A methionine on a strand of a thioesterase domain-containing protein from Betaproteobacteria offers its flexible, greasy side chain to a binder. Around it lie other nonpolar residues, some charged ones and a polar loop. This is the site addressed by a 67-residue minibinder.

Target sequence: MDATSDQTLEQWQKKLSFLPYNRELDLRFGELTERGCILRLPYRPELIGDPESGALHVGAIAALVDTTFGYAVHRRLSERRGFATLDLRIEHLQRSTAGQDILCVGDCHKLTANVAFVRGSVYHDDPGAAIATGVGIYMFTGGATPMAARETE

Starting binder: SPLDEEREFRLTFYDLAGRVISVGDPPLSERELRAVAEAAERAVARGSIKAAVIYDANGVLRYLIRN

All structures and effects on binding described here come from computation, and only experiments could confirm them. Changes are always in the binder, and every residue mentioned with a number above 67, including that methionine, M139, is the target's. Each mutant is made from and compared with the baseline, the best design so far.

What happens when F13L, E32D and A40R are made together? F13, on the binder's first strand, rests against the target's L86, V115 and M139. On its first helix, E32 lies against F117 and forms a salt bridge with K110, while A40 grazes L86. Predicted affinity falls sharply, and no reliable bound arrangement emerges. Leucine may cover less of the nonpolar patch, aspartate has less reach, and arginine brings bulk and charge near L86, but their effects cannot be separated.

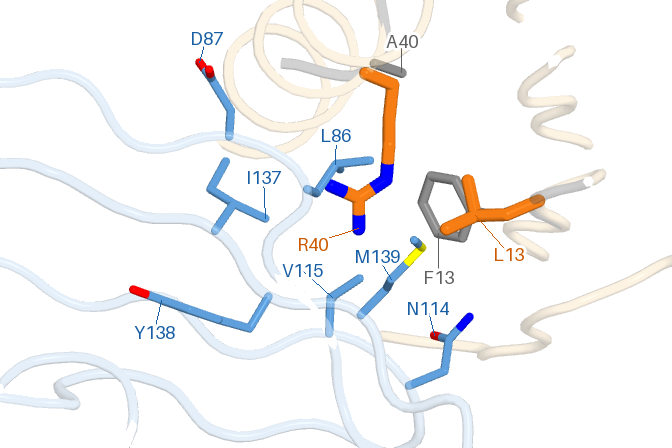
F13L and A40R are overlaid on the baseline near L86, V115 and M139, with old side chains gray, new ones orange and target residues blue. Each close-up shows one of several predicted models, with close polar atoms joined by dashes; the discussion ignores those that don't recur across predictions.

How does L11S fare? L11, on the first strand, leans on the target's V115 and hydrogen-bonds to N114 through the backbone. The change is predicted to boost binding, and this mutant becomes the baseline. Serine keeps the backbone bond and gives up V115. Elsewhere, the binder's P27 settles against T112 and S22 loses its hydrogen bond to N114. The contacts do not clearly explain the gain, though a small side chain may let the binder sit more comfortably against this loop.

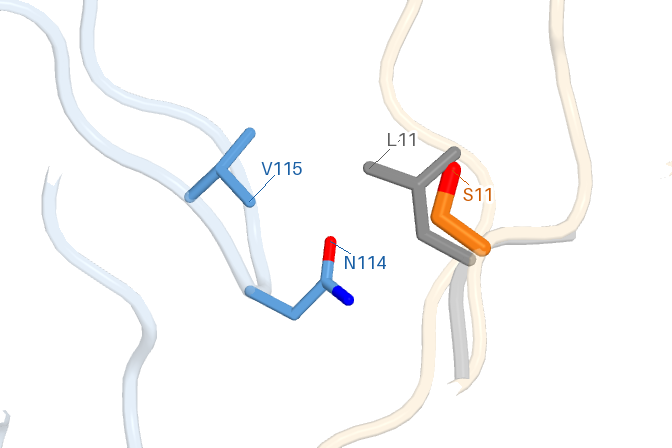
L11S is shown with the target's N114 and V115.

What do A35Q, V36A and R46F do to the first helix's grip? A35 skims the target's F117 and I137, V36 presses on F117, and R46 both pairs with D87 and hydrogen-bonds to the backbone of L86. The set is predicted to be strongly deleterious. Q35 and A36 only brush F117 and I137, and F46 finds no lasting partner. New hydrogen bonds from the binder's S11 and S22 to N114 apparently cannot offset the lost packing and salt bridge, though no one change is isolated.

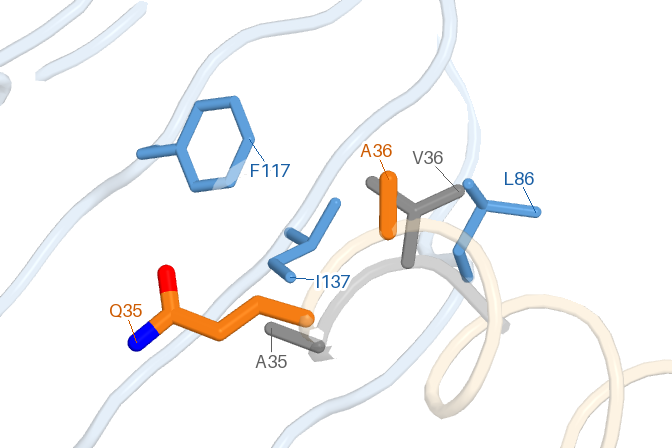
V36A and A35Q appear with the target's L86, F117 and I137.

Consider S11N, at the serine whose backbone bonds to the target's N114: what follows? It is predicted to diminish binding greatly. The binder shifts, and N11 makes no consistent contact. The binder's L28 reaches V115, but F13 leaves it, S22 leaves M139, and the salt bridge from E6 to K110 breaks. With its present neighbors, the larger side chain seems hard to accommodate.

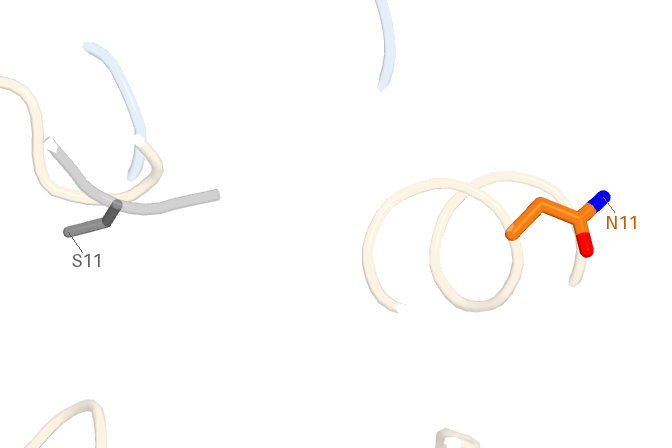
S11N is shown with the old binder superimposed on the new pose.

What is the effect of combining E6A, A40L and I49V? The binder's loop residues E6 and I49 meet the target's K110 and M139, respectively, and helical A40 lies just within reach of L86. Predicted affinity drops steeply. A6 cannot form the salt bridge. V49 still touches M139 and L40 packs against L86, but the binder moves, parting F13 from L86, S22 from M139 and P26 from V115. Lost charge pairing or added bulk could be responsible.

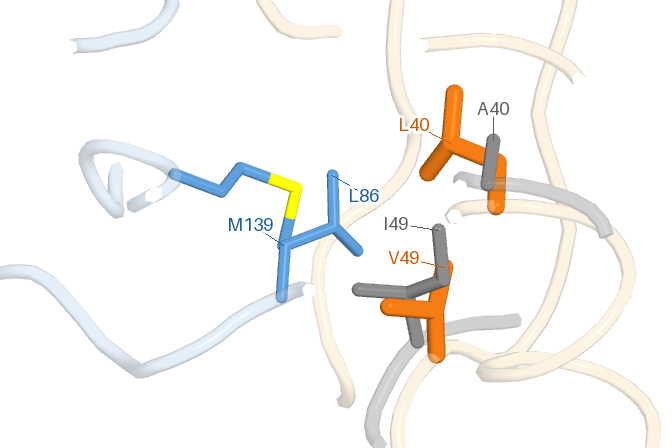
I49V and A40L are drawn with the target's M139 and L86, with the old binder superimposed on the new pose.

How do G24R, D25E and R42M affect binding? G24 and D25, on the second strand, make glancing contact with the target's N114. Helical R42 forms a salt bridge with D87 while lying against the like-charged R89. Together the changes are predicted to be very harmful, and the binder has no dependable placement. Methionine removes any repulsion from R89 but also the attraction to D87, and arginine at 24 may crowd the strand. Any of the three could contribute.

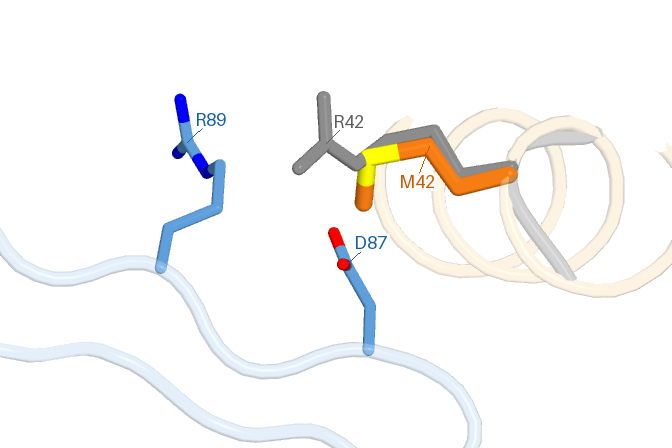
R42M is overlaid on the baseline beside the target's D87 and R89.

And F13H with P26Q and R42K? F13 covers the target's L86, V115 and M139, P26 on the second strand sits against T112 and V115, and R42 pairs with D87. A large fall in affinity is predicted, with no trustworthy complex to inspect. Histidine is a more polar cover for a greasy patch, glutamine is longer than proline, and lysine keeps the charge but offers fewer hydrogen bonds. Which of these matters is unresolved.

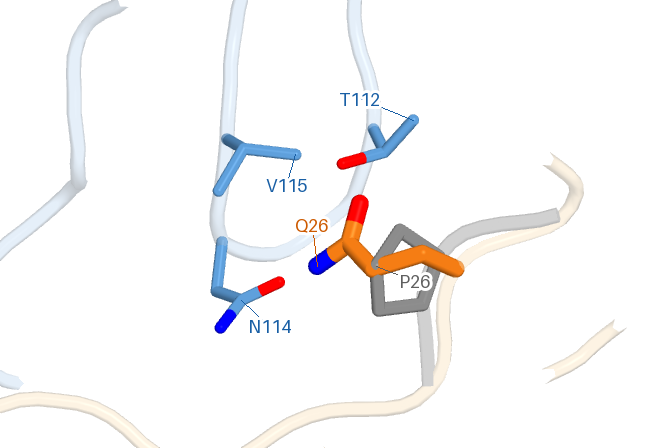
P26Q is overlaid on the baseline near the target's T112, N114 and V115.

What about V20P, at a binder loop residue with no regular target contact? It is predicted to be highly deleterious. Proline makes no lasting contact either, and the binder's S22 actually gains hydrogen bonds to N114, so the contacts leave the result unexplained. Proline's restricted backbone may strain the loop leading into the second strand.

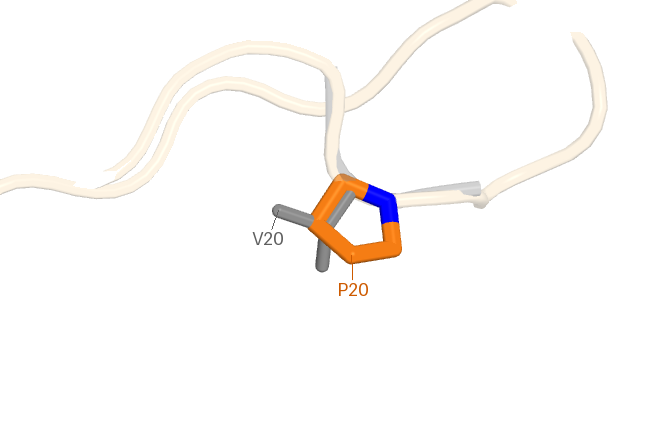
V20P is shown in close-up on the binder.

What comes of S22Q, V23N and I49Q? On the second strand, S22 touches the target's M139 and hydrogen-bonds to the backbone of F140, while V23 brushes N114. I49 also rests on M139. Predicted affinity falls a long way, and the binding arrangement becomes uncertain. Glutamine may be too long to replace serine's bond and too polar to replace isoleucine's packing, while asparagine favors strands less than valine does. The blame cannot be divided.

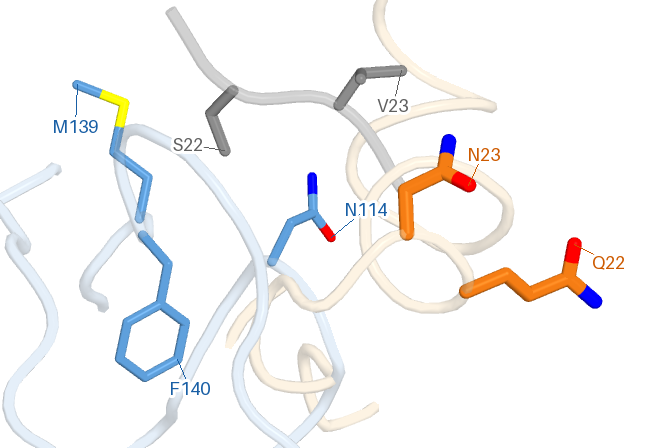
S22Q and V23N are overlaid on the baseline near the target's N114, M139 and F140.

How does G24S behave by itself? This second-strand glycine only grazes the target's N114. The change is predicted to diminish binding severely, leaving no credible pose. Since both serine and arginine here appear in much poorer mutants, the position may need glycine's backbone freedom or its lack of a side chain.

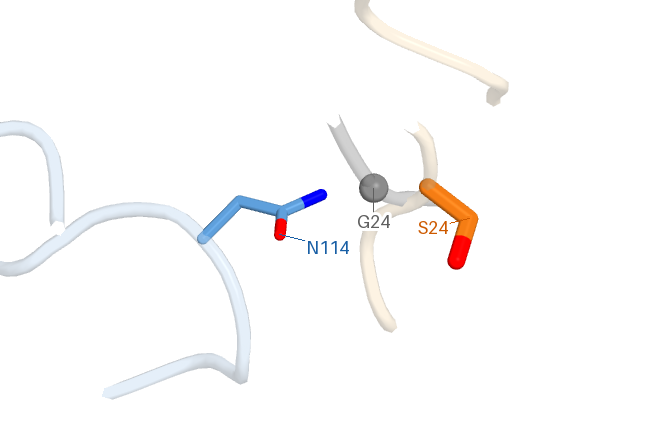
G24S is shown beside the target's N114.

What does A39K do on the first helix, where alanine nestles against the target's L86, D87 and I137? It is predicted to be very harmful, and no convincing complex forms in the model. Lysine could in principle pair with D87, but the space probably fits little more than a methyl group.

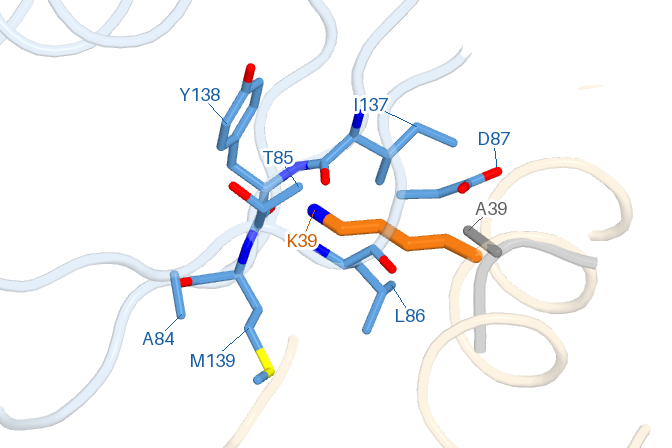
A39K is overlaid on the baseline among target residues including L86, D87 and I137.

Taken alone, what is the effect of A40L, at the helical alanine on the fringe of the target's L86? Predicted affinity declines greatly. L40 packs against L86, but the binder's F13 loses that contact and S22 loses M139. S11 trades its backbone bond to N114 for a different hydrogen bond. Leucine seems to compete with F13, which also lost L86 in the earlier mutant containing A40L.

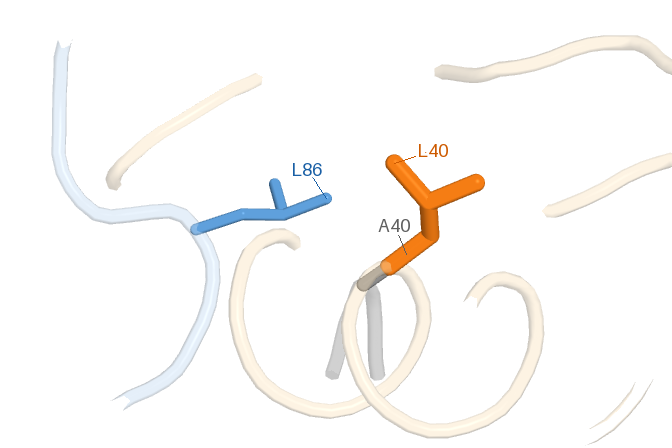
A40L is shown next to the target's L86.

Where do V23Q, E32S and A39E lead? The strand's V23 skims the target's N114. On the helix, E32 engages K110 and F117, and A39 fits against L86, D87 and I137. The combination is predicted to be strongly deleterious. The binder adopts a different pose, in which none of the new residues holds a contact. Plausibly, losing the salt bridge and forcing a larger, negative residue beside D87 both count, though neither is tested alone.

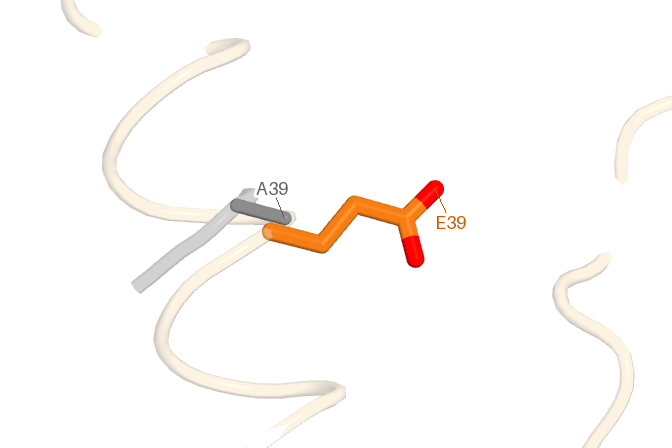
A39E is shown with the old binder superimposed on the new pose.

How does A39L fare in that same spot among the target's L86, D87 and I137? It is predicted to diminish binding drastically, and the pose cannot be assigned with confidence. Positive, negative and nonpolar replacements have all appeared in far poorer mutants, which points to size as the likely limit.

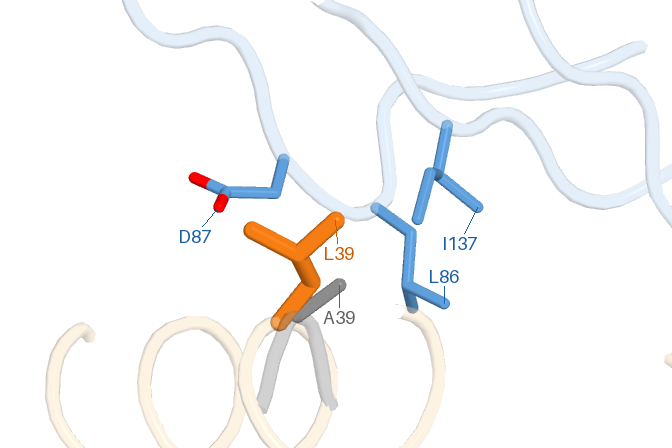
A39L is overlaid on the baseline with the target's L86, D87 and I137.

What follows from S11D, at the first-strand serine whose backbone bonds to the target's N114? Predicted affinity plunges. The binder shifts and D11 has no stable partner. Its R19, S22 and V23 find new contacts with M139, N114 and T112, respectively, but F13 comes off L86 and V115, and E6 separates from K110. As with S11N, the new polar group may lack a suitable setting here.

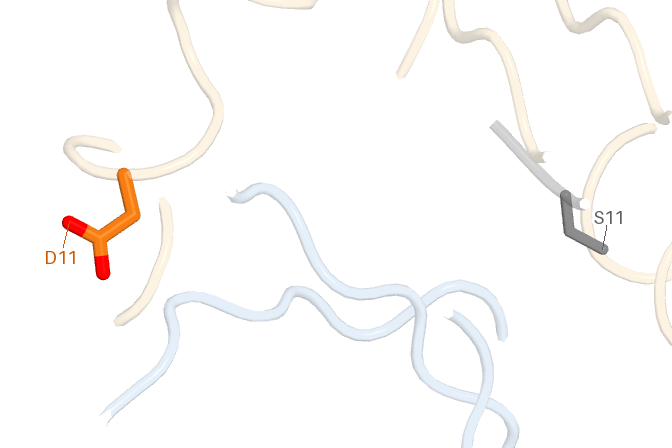
S11D is shown with the old binder superimposed on the new pose.

What happens when S11N accompanies P26S and P27E? S11 has its backbone bond to the target's N114. On the second strand, P26 rests against T112 and V115, while P27 touches T112 and bonds through the backbone to K110. The set is predicted to be beneficial and becomes the baseline. N11 keeps the backbone bond and adds another hydrogen bond to N114, and S22 regains its own. S26 stays against T112 and hydrogen-bonds to T112, N114 and the backbone of A113 and N114. E27 retains the bond to K110.

Because S11N alone is predicted to be very harmful, its effect evidently depends on its neighbors. Replacing the prolines may allow a polar network that accommodates asparagine, although neither P26S nor P27E is tested separately.

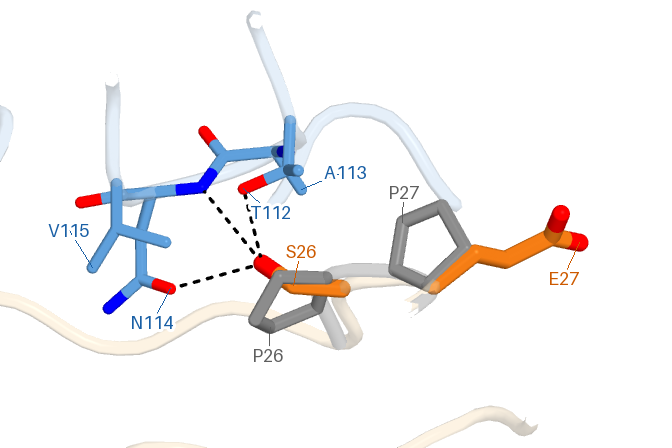
P26S and P27E are drawn with the target's T112, A113, N114 and V115, with the old binder superimposed on the new pose.

This mutant is the best design overall. It differs from the start by L11N, P26S and P27E, has a confidently modelled interface, and is predicted to bind far better.

Final binder: SPLDEEREFRNTFYDLAGRVISVGDSELSERELRAVAEAAERAVARGSIKAAVIYDANGVLRYLIRN

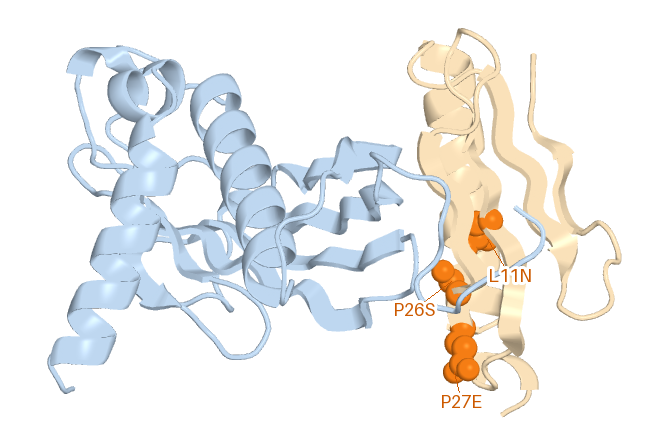
The whole final complex shows the target in pale blue and the binder in pale orange, with side chains that differ from the start as orange spheres.

For this target, the predictions favor nonpolar cover on the strands and hydrogen bonds to the loop from T112 to N114. The binder's F13 lies over L86, V115 and M139, with I21 and I49 also on M139, and L28 and V36 on F117. S22, S26 and N11 supply short polar side chains, with asparagine favored only alongside S26 and E27. Acidic E6 and E32 meet the target's K110, and R42 and R46 meet D87. Most of these roles are inferred from contacts and grouped changes.

Single changes give firmer guidance on the binder: the predictions favor keeping glycine at 24 and alanine at 39 and 40, and avoiding proline at 20 and aspartate at 11. They also disfavor added bulk that wins a contact with the target's L86 at the expense of the binder's F13.